# Redesigning a Nanobody Interface on a Terminase Small Subunit

The target is a terminase small subunit from Eubacteriales, possibly one domain of the full protein. Such proteins help tailed phages recognize their own DNA for packaging. The site is mostly helical and mixes charged side chains with a hydrophobic patch, and the chain's first residues and a stretch near its end lie alongside. The binder is a nanobody whose three variable loops (CDRs) and part of its framework face this surface. Both the structures and the outcomes below are computed predictions, and no experiment stands behind them. Residues are numbered sequentially along each chain.

Target sequence: MTRKEDKFCCFYSSNGNVRLSAVMAGYSSNPEQTGQQLLTRGDIAGRVKEYRDTRVNDLRLMALLGYERLAFGSIADCIQLLYMEAPTLQRLEAMDLFMISEIKKPKDGAMEIKFFDRIKALEKLSEAQEDTHEKSLPFYRALERSADMLSNSGVDNDAE

Starting nanobody: EVQLVESGGGTVQPGGSLRLSCEVSGTIFLIISMGWDRQAPGKQRELVATIFSSGKINYADSVKGRFAISRDKDKNTVYLEMNNLKPEDTAVYYCDVVVYRDGSLIPIDSWGQGTQVTVSS

Computed backbone of the complex, before any changes:
């Protein structure tokens, strides 16, 4: 299996779109046909399943990633989108546009973007931490790393 | 922001062994997979071995039974133990990862600069 074929498997496992996944993987000539032919191979189908199963096994963590992304993510790509004249599909798919809840583009070409509520996302992260004591949560793990770093600085009145 | 540093390459005789290692650093939220690919002169880059965050492992048919991939979960480090090396294993070996970064649900693949493995008699 080549790197290109692996990229196709990764993207297809995420979006279920044959043509799009082939284009994203770098197949420029006949991407729809190439993607369909790839999907007839057992090793391709198996690789797609492995990527998909990895995501399914982490669905709770992925949901919390979604909330963390809304709470702390950058809107820089969304702002850049306002100034792009003719974005390609490939360009748009490389951008982080997750924060966008609504787009309006009147005939005069001025674009309006509405974002999801960051405070709501922060509330959801706080509730998840309280409810489960989940130590694998990304936010909670970042706090644990910060606490470990402070302990490793050697400032402990009782230990020394 | 994601950085990969490969090491452990070199020159060996046929039948020899090498151990490659790769340290992954930077701001990473979730590692989906870690692995190795290789590129021989004039050839396309191909997958050699992959370990998924689930623990599932895949090998290319050409290296199956000779190479072993493993990871150190505490250090975000992946290893490739290469045994019974053959001249056709001569290539630049690249460490690769597929990750989610902070604040993104779009997977990103990244790879290092590569380490040369040469098998010659």
């Amino acid at each position: 299996m080549t790197r290109k074929e692996d990229k196709f498997c990764c993207f297809y496992s995420s979006n279920g779109n044959v043509r799009l996944s082939a284009v994203m993987a770098g197949y420029s000539s006949n991407p729809e046909q190439t993607g369909q032919q790839l999907l007839t191979r057992g090793d391709i189908a198996g690789r797609v399943k492995e990527y998909r199963d990895t995501r399914v096994n982490d669905l709770r963590l992925m949901a919390l990633l979604g909330y963390e992304r809304l709470a702390f993510g950058s809107i820089a790509d969304c702002i850049q989108l306002l100034y792009m004249e003719a974005p390609t599909l490939q360009r748009l798919e490389a951008m982080d546009l997750f924060m966008i809840s609504e787009i309006k583009k009147p005939k005069d070409g001025a674009m309006e973007i509405k974002f999801f509520d960051r405070i709501k996302a922060l509330e959801k992260l706080s509730e998840a931490q309280e409810d489960t004591h989940e130590k694998s949560l990304p936010f909670y793990r970042a706090l644990e790393r910060s606490a470990d770093m402070l302990s490793n600085s050697g400032v402990d009145n009782d230990a020394e | 922001e994601v950085q990969l540093v490969e090491s452990g390459g070199g020159t060996v005789q046929p039948g020899g062994s090498l151990r490659l290692s790769c340290e992954v650093s930077g701001t990473i939220f979730l590692i989906i997979s870690m692995g190795w690919d290789r590129q021989a002169p004039g050839k396309q880059r191909e997958l050699v071995a992959t370990i998924f965050s689930s623990g599932k492992i895949n090998y290319a048919d050409s290296v199956k039974g000779r190479f072993a991939i493993s990871r150190d979960k505490d250090k975000n480090t992946v290893y490739l133990e290469m045994n019974n090396l053959k001249p056709e294993d001569t290539a630049v070996y690249y460490c690769d990862v597929v990750v989610y970064r902070d604040g993104s649900l779009i997977p990103i693949d990244s790879w290092g600069q590569g380490t040369q493995v040469t098998v010659s008699s």

In the starting model, binder F52 and K56 in CDR2 meet target R47, E50 and Y51, with K56 forming a salt bridge to E50. Binder D37, D96 and D109 pair with the basic target residues R3 and K7. Binder F29 in CDR1 and Y100 in CDR3 cover target L65 and M62. Each round below is compared with the working design, the best found up to that point.

## 1. I to W at position 106

The mutation is I to W at position 106, in CDR3. Predicted affinity is unchanged, so the working design stays as it is. Binder I106 has no steady partner on the target, whereas W106 lies against target N15, L20 and M24 as the nanobody settles differently. The larger aromatic ring finds more surface, but the contacts do not show why this brings no gain.

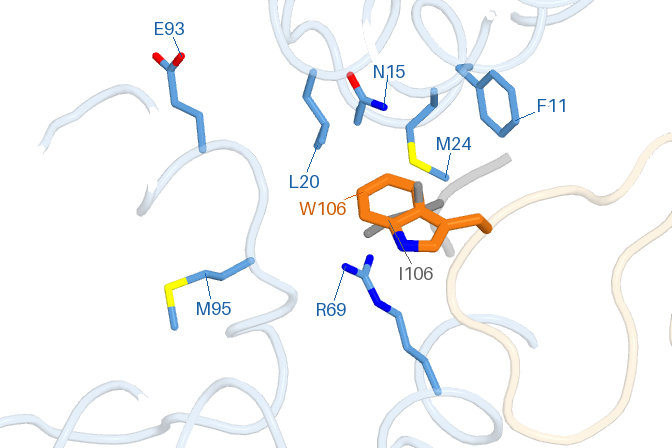
Close-up of I to W at position 106, with the old side chain in gray, the new one in orange and target residues F11, N15, L20, M24, R69, E93 and M95 in blue. Throughout, dashed lines are the polar contacts of just the one model drawn; a bond that most other predictions lack is treated as absent in the text.

## 2. V to K at position 98

Here V becomes K at position 98, also in CDR3. The change is computed to be favorable, and K98 enters the working design. Binder V98 only grazes target C10 and Y51. K98 rests against both and adds a salt bridge to target D6. A likely reason is charge: a lysine can answer an acidic residue that valine leaves unpaired.

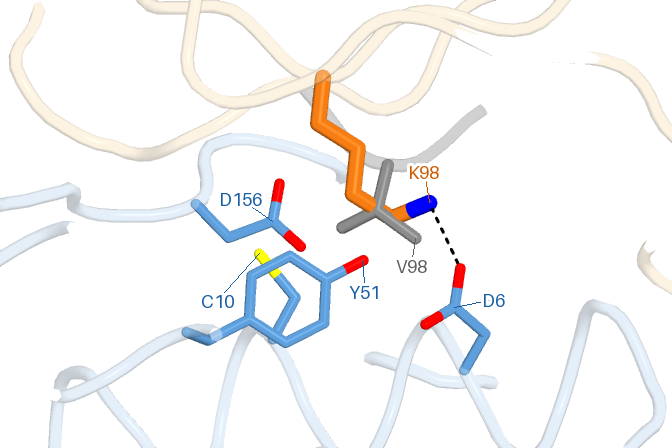
Close-up of V to K at position 98, with target residues D6, C10, Y51 and D156.

## 3. S to T at position 33 and N to H at position 58

Two mutations arrive together: S to T at position 33 in CDR1 and N to H at position 58 in CDR2. Predicted affinity is higher, and both are carried forward. Binder T33 now lies firmly against target Y51, which S33 only brushed, perhaps because threonine has an extra methyl group. H58 stays at the margin of target R47 and E50, much as N58 did. The pose also shifts, bringing binder F29 and L30 onto target M62 and pairing binder D102 with target R69. The gain belongs to the pair, since neither mutation is tested alone.

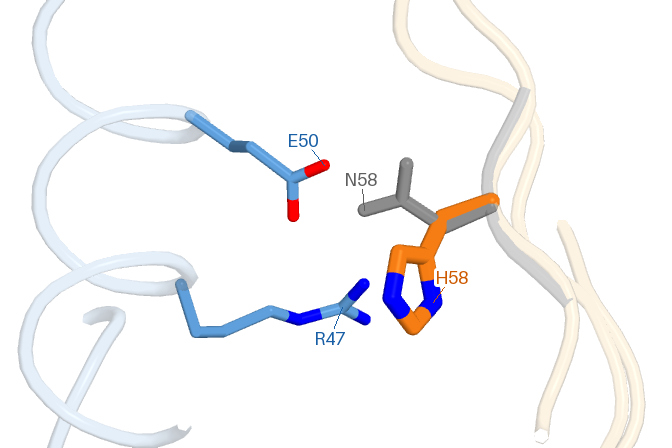
Close-up of N to H at position 58, with the old binder laid onto the new pose and target residues R47 and E50 drawn.

## 4. I to V at position 106

Position 106 returns, this time with I to V. Predicted affinity stays level, and I106 is kept. Both side chains only skirt target M24. Valine is slightly smaller but equally greasy, so with so little contact at stake, a flat result is plausible.

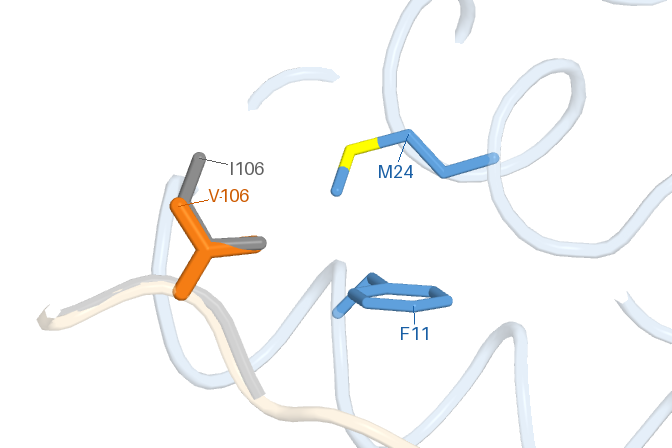
Close-up of I to V at position 106, with the old binder laid onto the new pose and target residues F11 and M24 drawn.

## 5. I to F at position 32 and S to A at position 53

This round combines I to F at position 32 in CDR1 with S to A at position 53 in CDR2. The pair is computed to be unfavorable and is dropped. Binder F32 reaches more of the target than I32 did, adding T54, R55 and D58 to Y51. Binder A53, however, gives up the hydrogen bond from S53 to target D58 and touches target F139 instead. The salt bridge between binder K56 and target E50 also disappears. Lost polar pairing may outweigh the added aromatic surface, though the two mutations cannot be separated.

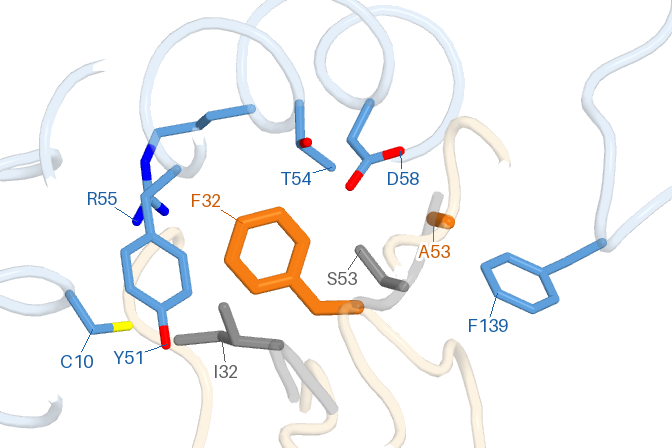
Close-up of I to F at position 32 and S to A at position 53, with target residues C10, Y51, T54, R55, D58 and F139.

## 6. V to Y at position 99 and D to R at position 102

Two CDR3 mutations are made: V to Y at position 99 and D to R at position 102. Predicted affinity is higher, and both join the working design. Residue 99 has no steady target contact before or after. At 102, the salt bridge from binder D102 to target R69 gives way to one from R102 to target E68. Binder Y100 and L105 also move onto target L65, while D37 loses its salt bridge to target R3. One ionic pair simply replaces another at 102, so the contacts do not settle which mutation helps.

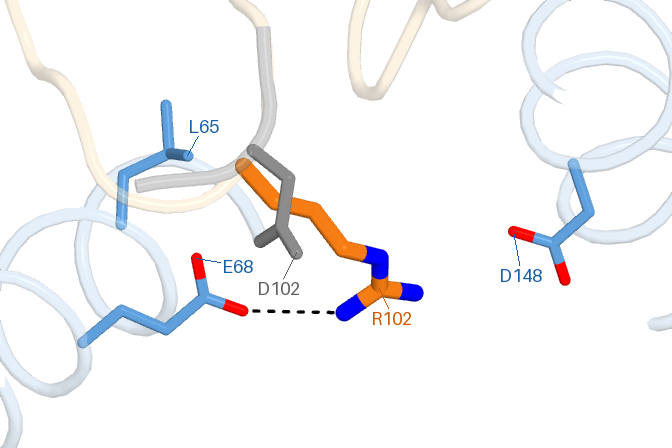
Close-up of D to R at position 102, with the old binder laid onto the new pose and target residues L65, E68 and D148 drawn.

## 7. F to I at position 52 and S to G at position 54

CDR2 takes F to I at position 52 and S to G at position 54. Predicted affinity is far lower, and the working design is untouched. Beforehand, binder F52 lies across target R47, E50 and Y51, while S54 grazes T54 and N57. Afterwards the model cannot place the nanobody reliably, so there are no new contacts to interpret. Losing the aromatic ring at 52 may contribute, but S54G could matter too.

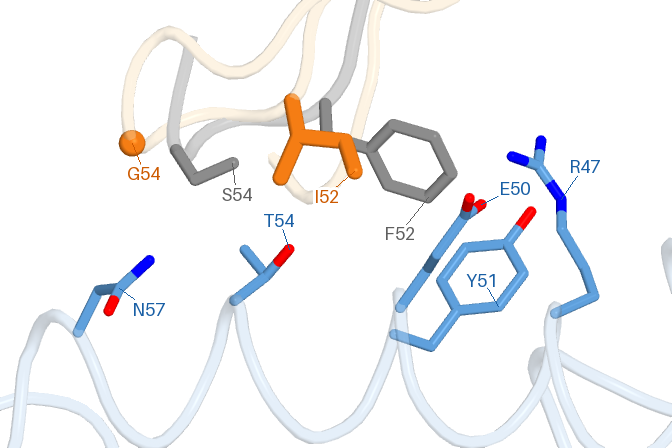
Close-up of F to I at position 52 and S to G at position 54, with target residues R47, E50, Y51, T54 and N57.

## 8. S to E at position 54 and P to L at position 107

The next pair is S to E at position 54 in CDR2 and P to L at position 107 in CDR3. It is computed to be strongly unfavorable and is rejected. Binder E54 actually gains a hydrogen bond to target T54, and binder D37 and D96 both pair with target R3. Against that, L107 keeps target C10 but loses F11, and binder L47 leaves target D6. These modest losses do not explain so large a drop, nor do they show which mutation causes it.

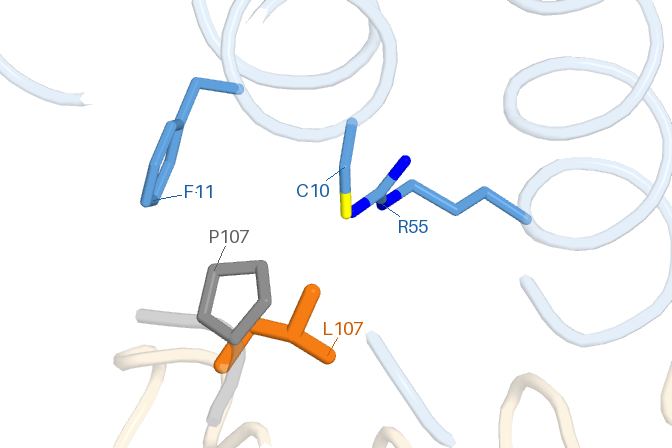
Close-up of P to L at position 107, with target residues C10, F11 and R55.

## 9. L to W at position 30

A single CDR1 mutation follows, L to W at position 30. Predicted affinity is higher, and W30 is carried forward. Binder L30 covers target D58 and L61. W30 keeps both, extends over M62 and L65, and adds a hydrogen bond to D58. Tryptophan's large, mostly greasy side chain with one polar group plausibly suits this mixed surface. The pose shifts as well: the salt bridge between binder D37 and target R3 returns, while the one between binder R102 and target E68 is lost.

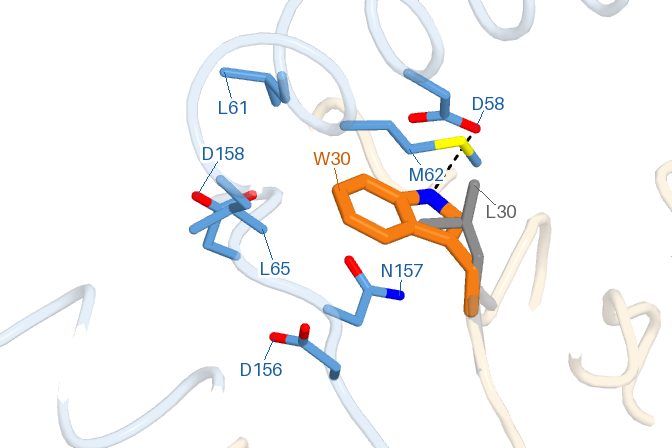
Close-up of L to W at position 30, with the old binder laid onto the new pose and target residues D58, L61, M62, L65, D156, N157 and D158 drawn.

## 10. F to Y at position 52

At position 52, F now becomes Y. The result is neutral in predicted affinity, and F52 remains. Binder Y52 keeps its place against target E50, Y51 and T54 and gains hydrogen bonds to R47 and E50. Meanwhile, binder I32 loses its contact with target Y51. The ring is retained, and the new polar contacts may be offset by what is lost nearby.

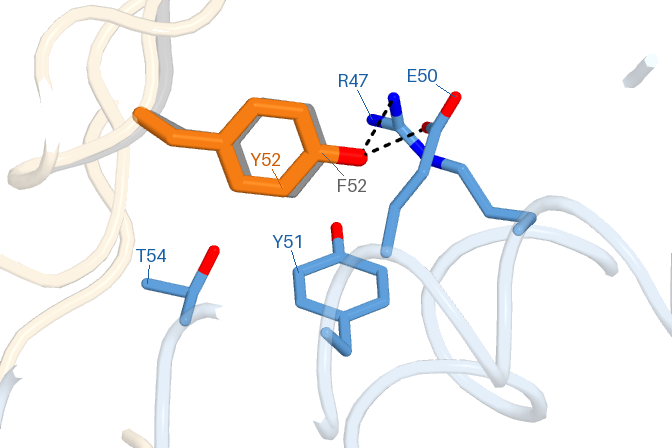
Close-up of F to Y at position 52, with target residues R47, E50, Y51 and T54.

## 11. G to Q at position 26

The mutation is G to Q at position 26, at the start of CDR1. Predicted affinity does not move, and G26 stays. Neither residue has a steady target contact. Binder L105 gains target L59 while F29 loses M62. With no direct role at the interface, residue 26 plausibly has little to offer.

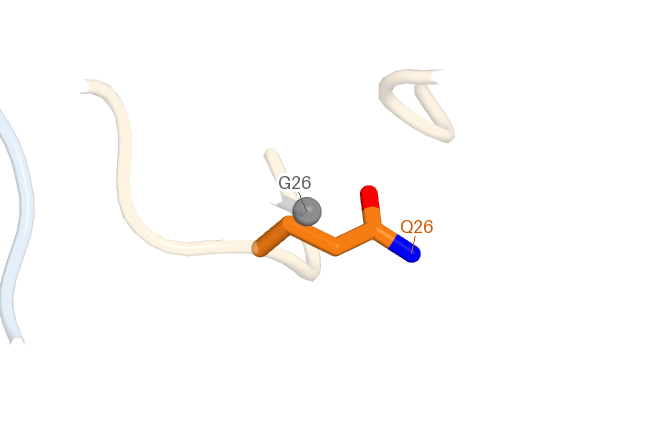
Close-up of G to Q at position 26, where no target residue is close enough to be drawn.

## 12. F to Y at position 29

In CDR1, F becomes Y at position 29. This too leaves predicted affinity where it was, and F29 is retained. Both side chains rest against target M62. The shared aromatic ring probably accounts for the similarity, since the added hydroxyl makes no recorded contact.

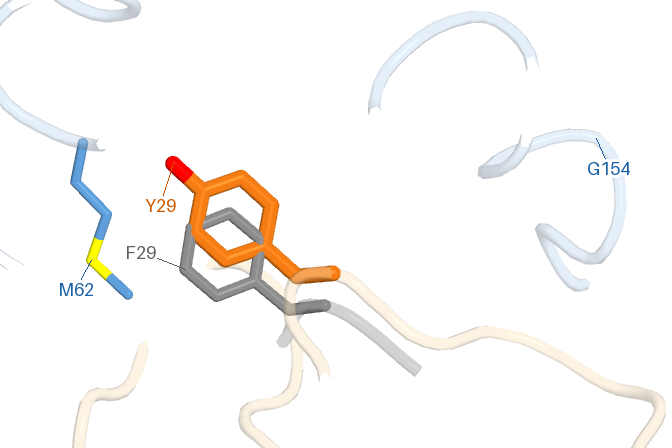
Close-up of F to Y at position 29, with target residues M62 and G154.

## 13. G to M at position 26 and L to Q at position 105

G to M at position 26 is paired with L to Q at position 105 in CDR3. Predicted affinity is lower, and neither is kept. Binder M26 still touches nothing steadily. Q105 trades the contact of L105 with target M62 for a hydrogen bond to target R55 and a backbone hydrogen bond to S14, and binder F29 also leaves M62. Putting a polar side chain where a greasy one met methionine may be costly, but the pair does not isolate it.

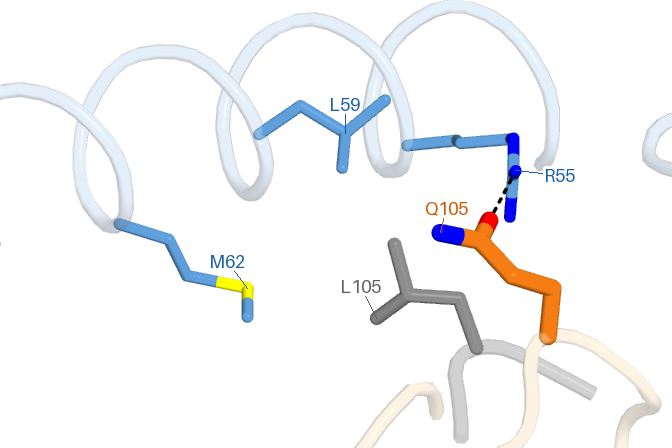
Close-up of L to Q at position 105, with target residues R55, L59 and M62.

## 14. I to A at position 28 and F to I at position 29

Two neighbors in CDR1 change: I to A at position 28 and F to I at position 29. The combination is computed to be unfavorable and is set aside. Residue 28 has no steady target contact in either form, whereas I29 loses the hold that F29 has on target M62. Isoleucine lacks the flat ring that phenylalanine and tyrosine share, which may matter here, although I28A could also contribute.

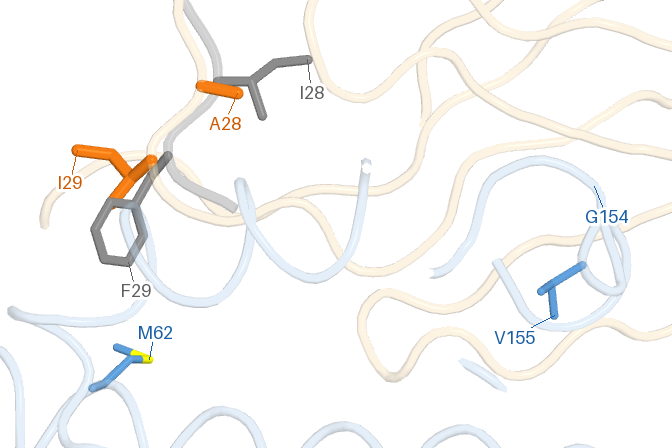
Close-up of I to A at position 28 and F to I at position 29, with target residues M62, G154 and V155.

## 15. H to V at position 58 and D to E at position 109

The pair is H to V at position 58 in CDR2 and D to E at position 109 in CDR3. Predicted affinity holds steady, so the working design stands. Binder V58 grazes target R47 just as H58 did. E109 keeps the salt bridge to target R3 and adds one to K7, while binder D37 loses its own to R3. One acidic contact gained and another lost may roughly cancel.

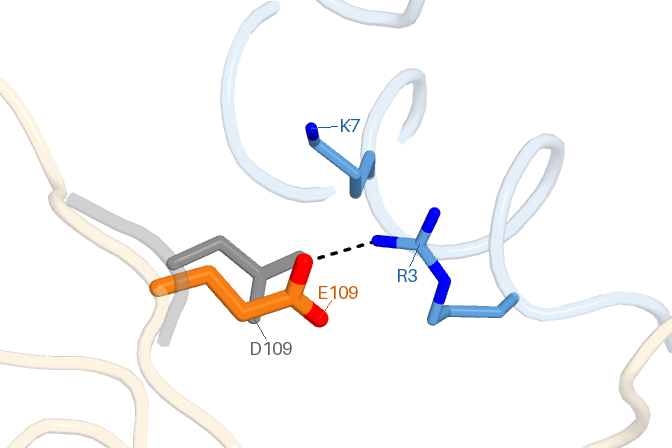
Close-up of D to E at position 109, with target residues R3 and K7.

## The final design

The best design is the one reached in round 9, carrying S33T, N58H, V98K, V99Y, D102R and L30W. Its predicted affinity is far higher than that of the starting nanobody, and its modelled interface is confident.

Final nanobody: EVQLVESGGGTVQPGGSLRLSCEVSGTIFWIITMGWDRQAPGKQRELVATIFSSGKIHYADSVKGRFAISRDKDKNTVYLEMNNLKPEDTAVYYCDVKYYRRGSLIPIDSWGQGTQVTVSS

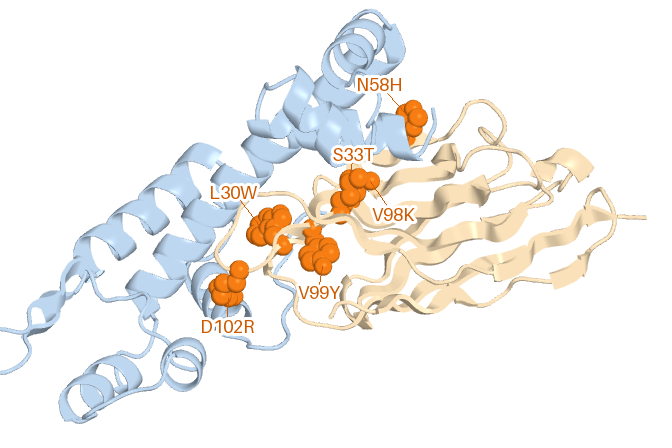
The whole final complex, with the target in pale blue, the binder in pale orange and the side chains that differ from the start shown as orange spheres.

## What this target wants from a binder

The predictions favor a binder that matches both the greasy and the charged parts of the site. On the hydrophobic side, position 30 gives the clearest lesson: tryptophan outranks leucine, covering target L61, M62 and L65 while bonding to D58. Position 29 accepts phenylalanine or tyrosine against M62; isoleucine fares worse, though only alongside I28A. An aromatic ring also serves at position 52, against target E50, Y51 and T54, and replacing it with isoleucine is risky, with the doubt that S54G came along.

For charge, lysine at 98 is favored on its own evidence, facing target D6. An acid at 109 suits the basic pair R3 and K7, and aspartate and glutamate look comparable there, though the glutamate was tried only with H58V. Arginine at 102 belongs to a favorable pair, but its salt bridge to E68 does not persist in the final model, where it sits near the like-charged R69, so its own value is uncertain.

Positions 26 and 106 look less decisive: glutamine at 26, and tryptophan or valine at 106, change nothing. The predictions advise caution over removing S53, which bonds to target D58, over a polar side chain at 105, and over changing S54 or P107. Each of those warnings comes from paired mutations, so each is a lead to test singly rather than a settled rule.